# Substitutions in a nanobody designed against a TusA family sulfurtransferase

The target was a sulfurtransferase TusA family protein from Acidulodesulfobacterium.

Target sequence: MNNVCMGNLAENIEYTESVVVDIRGVSCCMPPVGEFIIEMRQQPKNTVIELLTDKEEDVKEVIEWIKKVHQELLSVIEETGYWRIFAKKVDNM

Starting nanobody, numbered sequentially along the chain: QVQLQESGGGSVQPGGSLTLSCAASGYTSRISVTGWFRQAPGKENEGVAAILKLGDYPTYADSVKGRFTISRDNAKDTVYLRMNSLKPEDTAIYYCASAVNIYGFFSGYDYWGQGTQVTVSS

Here is the predicted structure of the unmutated complex.
């Protein structure tokens, strides 16, 4: 396995009309929000991607990145012990 | 809980400018979004602008884009709405509102201020 963090990504793509990126508990391999960035770049236009993170710093980083790359933030929901962030790919990156 | 206090409303001539302030107090640590709404006479309440606590992500209604700017001072727990190039149709009571969760940038707000009047007339 060249990237042990890949298991988390594959495991969390499991439901709904959104693609889920779950980085809760991830501290290895690369900056945690990198998985979300990679997924957004790979997905076609109009895909909704959901990020699950248990770190407030990830929430801030992802929100600022979404704005920087001109994509659309849809929702930020605080659950017990983690956040759900929904974004839509509206332009090719 | 959270209390919101608007200030800065008043009367201006068309083309004028005003800055509204929304000071938050109480348990503000869980607030994720602060927004401005307005209600003109005989009209429904409409979203104007919203800004997140985390990250710099302002959102605007199409009718105010390019004329209004929302900003945030986290040290003061205060959100500002700078309104430039004001038009008579901007006349309304402006409400500050905030929410713990964002389910859409102009829906699901939990806390509301009392409102401040903005009047644009010659």
């Amino acid at each position: 396995m060249n990237n042990v963090c890949m298991g988390n990504l594959a495991e969390n793509i499991e439901y709904t009309e959104s693609v889920v990126v779950d980085i809760r508990g991830v501290s290895c391999c690369m900056p945690p929000v990198g998985e979300f960035i990679i997924e957004m770049r790979q997905q076609p236009k109009n895909t909704v991607i959901e990020l699950l993170t248990d770190k407030e710093e990830d929430v801030k980083e992802v929100i600022e990145w979404i704005k920087k790359v001109h994509q659309e933030l849809l929702s930020v929901i605080e659950e017990t012990g983690y956040w759900r962030i929904f974004a839509k790919k509206v332009d090719n990156m | 809980q959270v209390q919101l206090q608007e200030s800065g409303g008043g009367s201006v001539q068309p083309g004028g400018s005003l800055t509204l302030s929304c000071a938050a107090s109480g348990y503000t640590s869980r607030i994720s979004v602060t927004g401005w709404f307005r209600q003109a006479p005989g009209k429904e309440n409409e979203g104007v602008a919203a800004i997140l606590k985390l990250g710099d992500y302002p959102t605007y209604a199409d009718s105010v884009k390019g004329r209004f700017t929302i900003s945030r001072d986290n040290a003061k727990d205060t959100v500002y709405l700078r309104m430039n190039s004001l038009k008579p149709e901007d006349t309304a009571i402006y409400y500050c509102a905030s929410a713990v969760n964002i389910y859409g940038f102009f829906s699901g707000y939990d806390y509301w201020g009392q409102g401040t009047q903005v009047t644009v007339s010659s």

All structures and binding outcomes here were computed, and none was tested by experiment.

## Asn101Phe

For Asn101Phe, in the binder's CDR3, the predicted outcome was a loss of affinity against the starting design, the initial baseline. A small polar amide became an aromatic ring. Neither version could be placed reliably on the target, so contacts could not explain the loss.

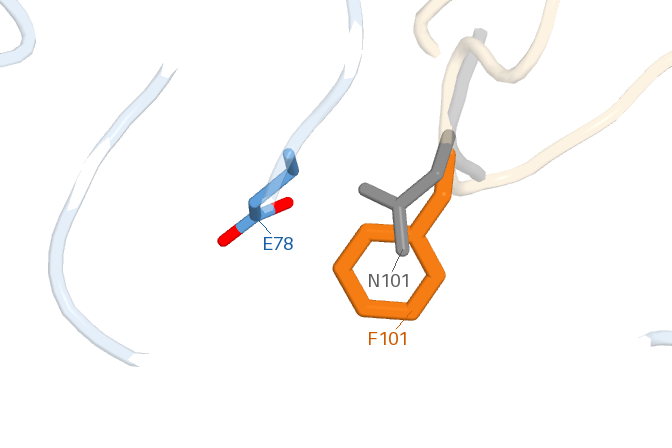
Asn101Phe near target Glu78, with the old side chain gray, the new one orange and target residues blue. Throughout, dashed lines are the polar contacts of just the one model drawn; the text counts only contacts that most of the models share.

## Leu54Glu

With Leu54Glu in CDR2, predicted affinity decreased relative to the baseline. The binding geometry remained uncertain, although a charge may have been a poor substitute for leucine's hydrocarbon.

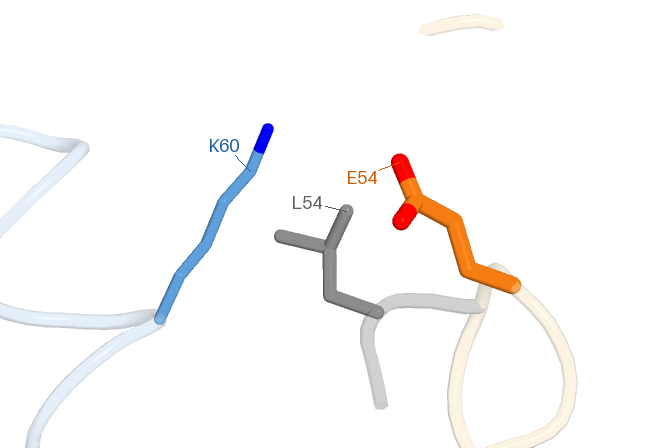
Leu54Glu near target Lys60, with the old binder overlaid on the new pose.

## Asp56Ala/Tyr57Leu

Asp56Ala/Tyr57Leu likely made a looser binder, according to the prediction. CDR2 lost a negative charge and an aromatic ring together. With no dependable model of the complex, neither change could be singled out.

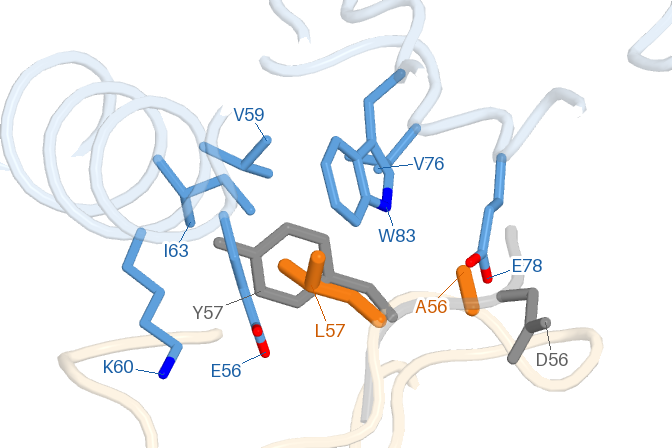
Asp56Ala/Tyr57Leu with nearby target residues, including Glu56, Lys60, Ile63 and Trp83.

## Leu54Ala

The computed result for Leu54Ala was a loss of affinity. Cutting leucine back to a methyl group removed nonpolar surface that may have been useful, but no definite contacts supported that inference.

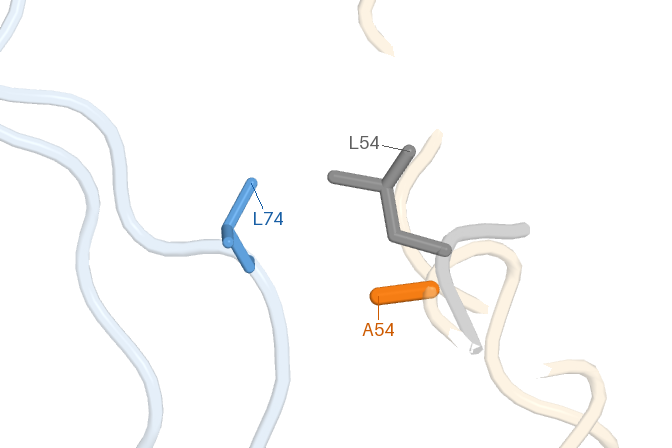
Leu54Ala near target Leu74.

## Leu54Ile

Variant Leu54Ile roughly matched the baseline in predicted affinity. Isoleucine kept leucine's size and hydrophobicity, which fitted a neutral result. The binding mode stayed unresolved, and leucine was retained.

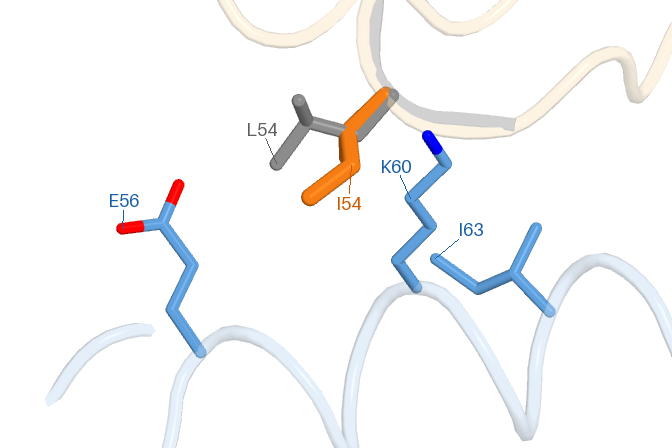
Leu54Ile near target Glu56, Lys60 and Ile63.

## Pro58Val

Pro58Val was expected to loosen binding. Replacing proline lifted a backbone constraint in CDR2 and introduced a branched side chain, but the models were too uncertain to show whether either mattered.

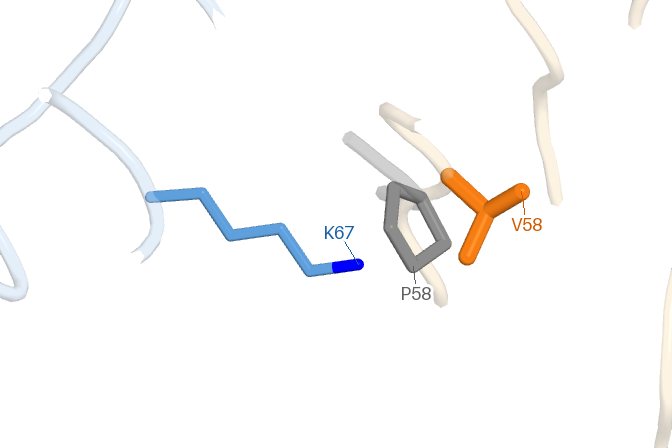
Pro58Val near target Lys67.

## Leu54Val/Tyr57Leu

For Leu54Val/Tyr57Leu, the prediction was essentially no change in affinity. Both CDR2 side chains became smaller, still without a trustworthy placement on the target. Since Tyr57Leu was tolerated here, Asp56Ala may have contributed to the earlier pair's loss, though it was never tried alone.

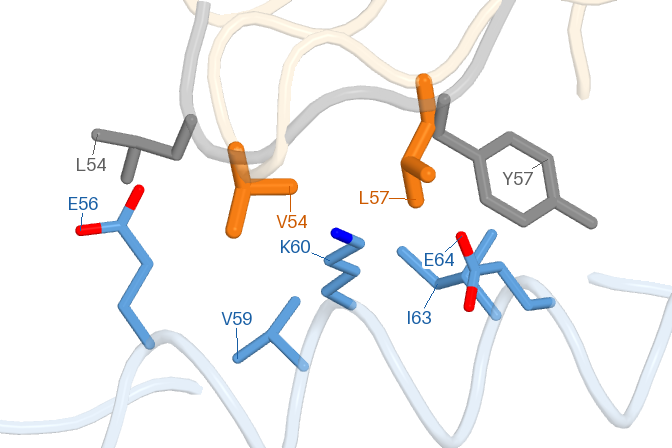
Leu54Val/Tyr57Leu near target Glu56, Val59, Lys60, Ile63 and Glu64.

## Leu54Tyr/Tyr57Phe

With Leu54Tyr/Tyr57Phe, modelled affinity fell below the baseline. Binder position 54 gained an aromatic ring while position 57 lost its hydroxyl. No reliable interface emerged to account for the drop.

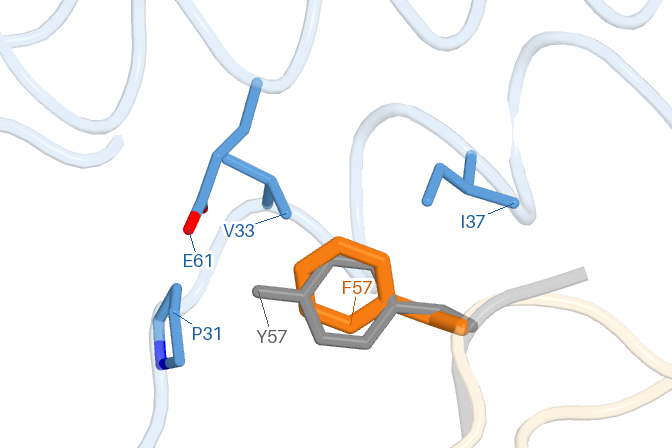
The Tyr57Phe change near target Pro31, Val33, Ile37 and Glu61.

## Gly104Asn

Gly104Asn was predicted to make the binder neither tighter nor looser. Adding a polar side chain at this flexible CDR3 position left the binding geometry unsettled, and the change was not kept.

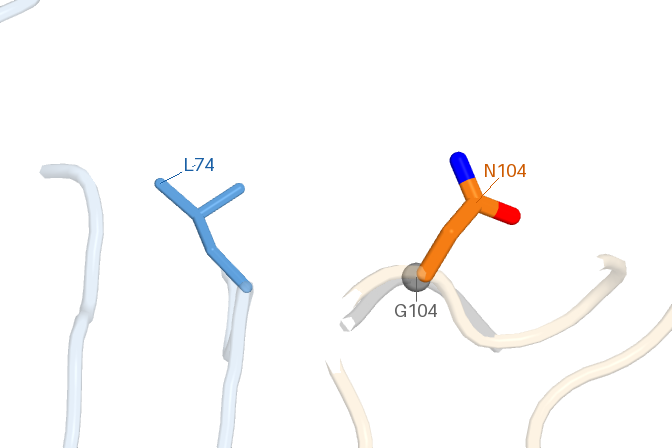
Gly104Asn near target Leu74.

## Leu54Tyr

For Leu54Tyr alone, the computed affinity was about unchanged, and the complex was again poorly defined. This suggested that the loss with Leu54Tyr/Tyr57Phe came from removing the Tyr57 hydroxyl, at least alongside Tyr54. The starting design remained the baseline.

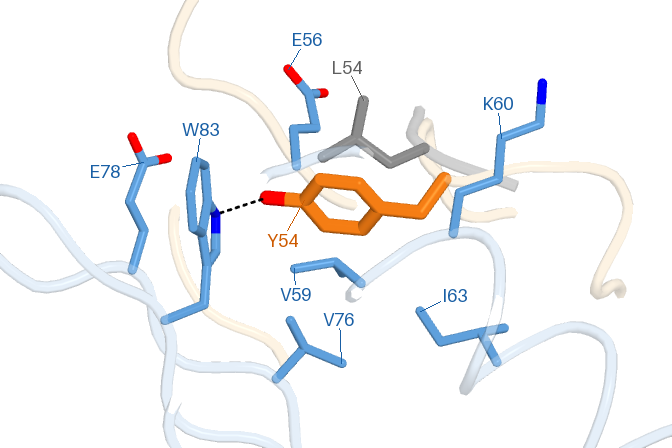
Leu54Tyr with nearby target residues, including Glu56, Val59, Ile63 and Trp83.

## Ile102Phe

Variant Ile102Phe, in CDR3, increased predicted affinity and became the new baseline. With isoleucine, the nanobody had no well-defined position on the target. With phenylalanine it did: Phe102 lay against Leu73, Leu74, Ser75 and Val76 of a target strand, and its backbone hydrogen-bonded to the backbone of Val76.

The broad ring probably covered this largely nonpolar stretch better than isoleucine could. Because isoleucine had the same backbone groups, the ring may also have helped by seating the loop where that hydrogen bond could form.

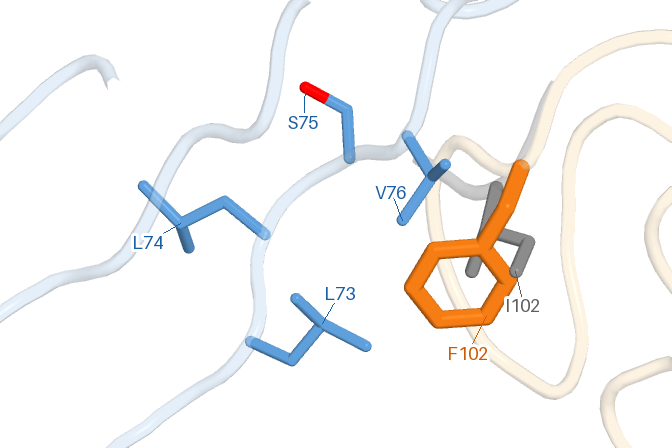
Ile102Phe beside target Leu73, Leu74, Ser75 and Val76.

## Asn101Ile

Asn101Ile was predicted to make a far looser binder and was discarded. In the baseline, binder Asn101 rested against target Ile77 and hydrogen-bonded to the backbone of Glu78. With isoleucine, the complex could no longer be modelled with confidence.

A hydrocarbon side chain could not replace the amide's hydrogen bond, however well it might seem to suit Ile77. The earlier predicted loss with Asn101Phe also fitted a need for a polar group here.

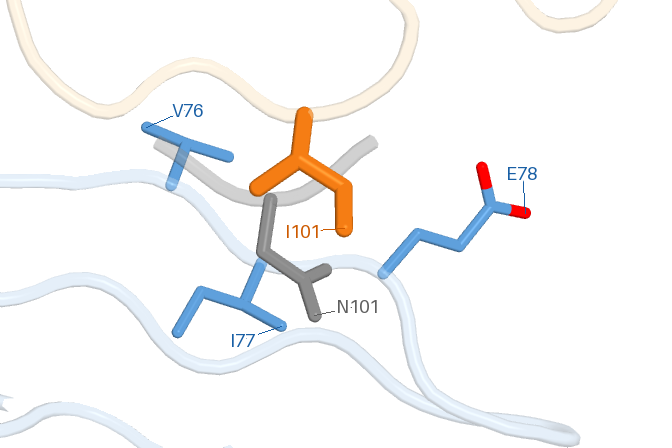
Asn101Ile near target Val76, Ile77 and Glu78.

## Ile31Val

For Ile31Val, in CDR1, the predicted outcome was a gain of affinity, and the change was carried forward. Binder Ile31 had made no persistent contact, whereas Val31 nestled against target Val76. Neighboring binder Arg30 also gained a salt bridge with target Glu56 and a hydrogen bond from its backbone to Glu78.

A shorter side chain thus made more contact. Removing one carbon may have let CDR1 settle closer to the target.

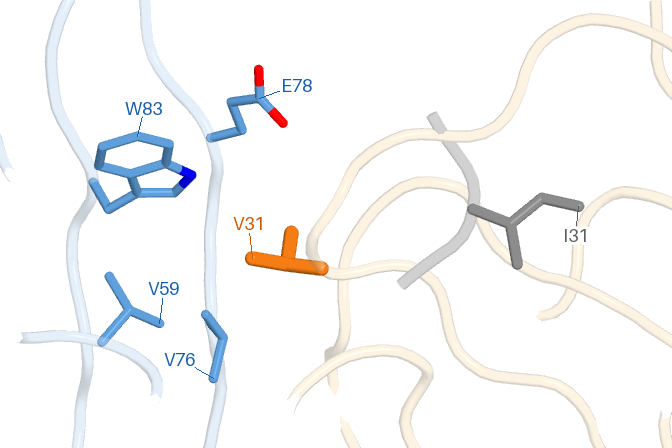
Ile31Val near target Val59, Val76, Glu78 and Trp83.

## Gly55Val

With Gly55Val in CDR2, computed affinity rose again, and this variant became the baseline. Binder Gly55 had only grazed Lys60 and Glu64 on a target helix. Val55 pressed against both and also reached Ile63, plausibly covering its nonpolar surface along with the hydrocarbon stems of the charged residues.

Elsewhere, binder Leu52 lost contact with target Ile63, and the backbones of binder Arg30 and Asp56 lost their hydrogen bonds to target Glu78 and Glu64, respectively. The new packing apparently outweighed those costs.

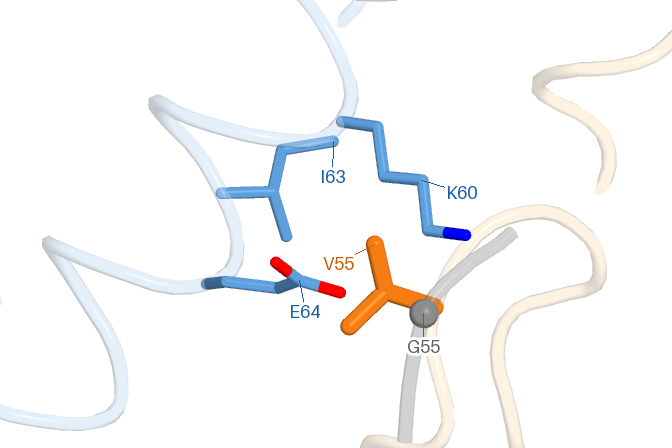
Gly55Val beside target Lys60, Ile63 and Glu64.

## Tyr27Asn/Arg30His

Tyr27Asn/Arg30His, both in CDR1, was expected to bind neither more tightly nor more loosely, and was not kept. Binder Tyr27 had brushed target Glu78, and Arg30 had lain against Glu56 and formed a salt bridge with it. Neither replacement made a lasting contact. Binder Val31 and Leu54 also lost their contacts with target Val76 and Val59, respectively.

These losses did not explain the neutral result, but they hinted that the salt bridge was dispensable.

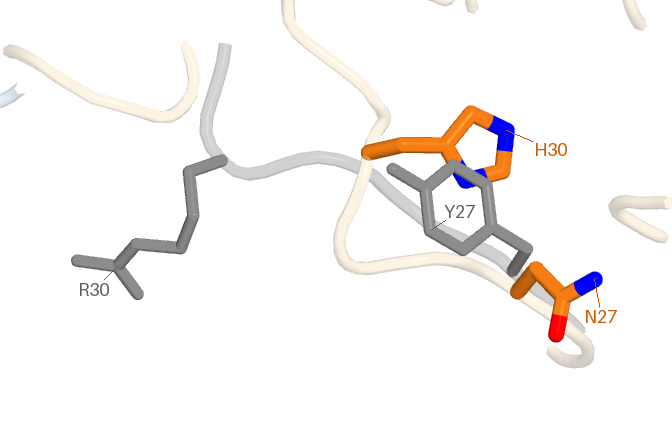
Tyr27Asn/Arg30His, with no target residue close enough to be drawn.

## Arg30Lys

For Arg30Lys, the prediction was little or no change in affinity. Lysine preserved both the packing and the salt bridge with target Glu56, as suited another long, positively charged side chain. The baseline kept arginine.

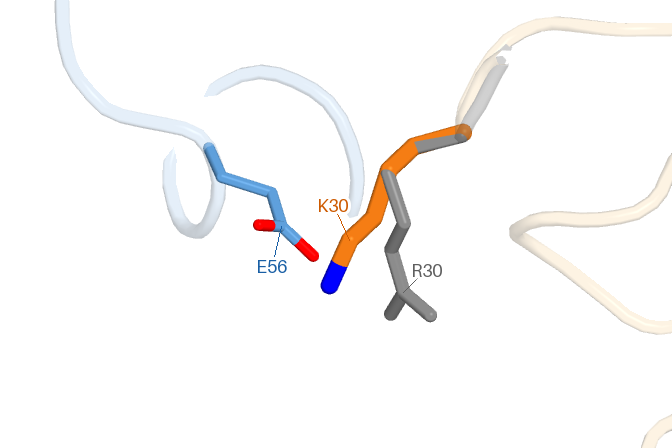
Arg30Lys beside target Glu56.

## Arg30Ser/Pro58Ala

Variant Arg30Ser/Pro58Ala increased predicted affinity over the baseline, and both changes were kept. Binder Ser30 hydrogen-bonded to target Glu56 in place of arginine's packing and salt bridge. In CDR2, Pro58 had made only glancing contact with target Lys67, and Ala58 made no consistent contact.

A short serine may have been easier to hold in place than a flexible arginine, or alanine may have relaxed CDR2. Any benefit at position 58 would have involved more than removing proline, given the earlier predicted loss with Pro58Val. Neither change was tried alone, so the gain belonged to the pair.

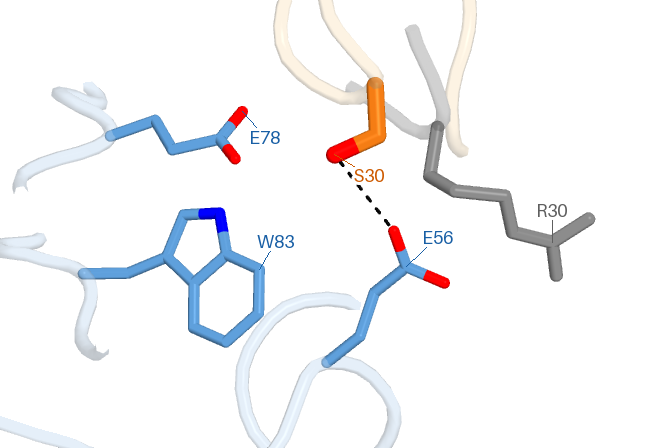
The Arg30Ser change near target Glu56, Glu78 and Trp83.

## The final design

The best design combined Arg30Ser, Ile31Val, Gly55Val, Pro58Ala and Ile102Phe. It had a confidently modelled interface and was predicted to bind far better than the starting nanobody.

Final sequence: QVQLQESGGGSVQPGGSLTLSCAASGYTSSVSVTGWFRQAPGKENEGVAAILKLVDYATYADSVKGRFTISRDNAKDTVYLRMNSLKPEDTAIYYCASAVNFYGFFSGYDYWGQGTQVTVSS

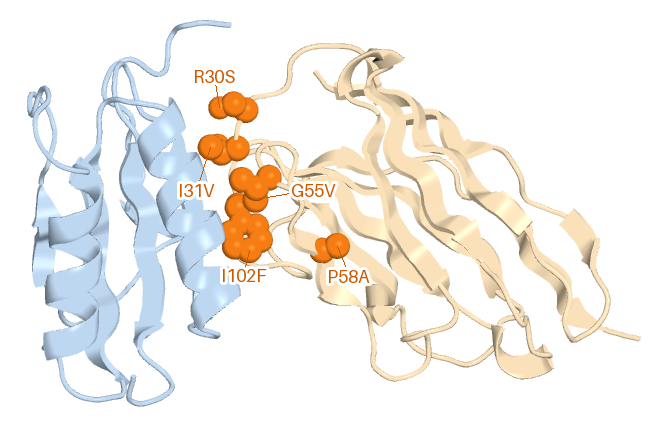
The final complex, with the target pale blue, the binder pale orange and the side chains that differ from the start shown as orange spheres.

## What the predictions favored for this target

The predictions favored a binder spanning a target strand and the adjacent helix. Along the strand, CDR3 did best with an aromatic ring at position 102, covering target Leu73 through Val76 while its backbone bonded to Val76. Position 101 called for asparagine's polar amide, which reached the backbone of target Glu78. Binder Asn101 and Tyr103 both contacted target Ile77, and from CDR1, a compact valine at position 31 fitted against target Val76.

On the helix, the models favored nonpolar side chains in CDR2: Leu54 against target Glu56, Val59 and Lys60, and Val55 against Lys60, Ile63 and Glu64. The backbone of binder Asp56 hydrogen-bonded to target Lys67, with binder Tyr57 resting against the same residue. Position 30 needed no positive charge, since serine, introduced with Ala58, served as a partner for target Glu56.

The clearest thing to avoid was a hydrophobic replacement for Asn101. Glutamate or alanine at position 54, valine at 58, and the pairs Asp56Ala/Tyr57Leu and Leu54Tyr/Tyr57Phe were also disfavored, although those predictions were made before the binder had a well-defined interface.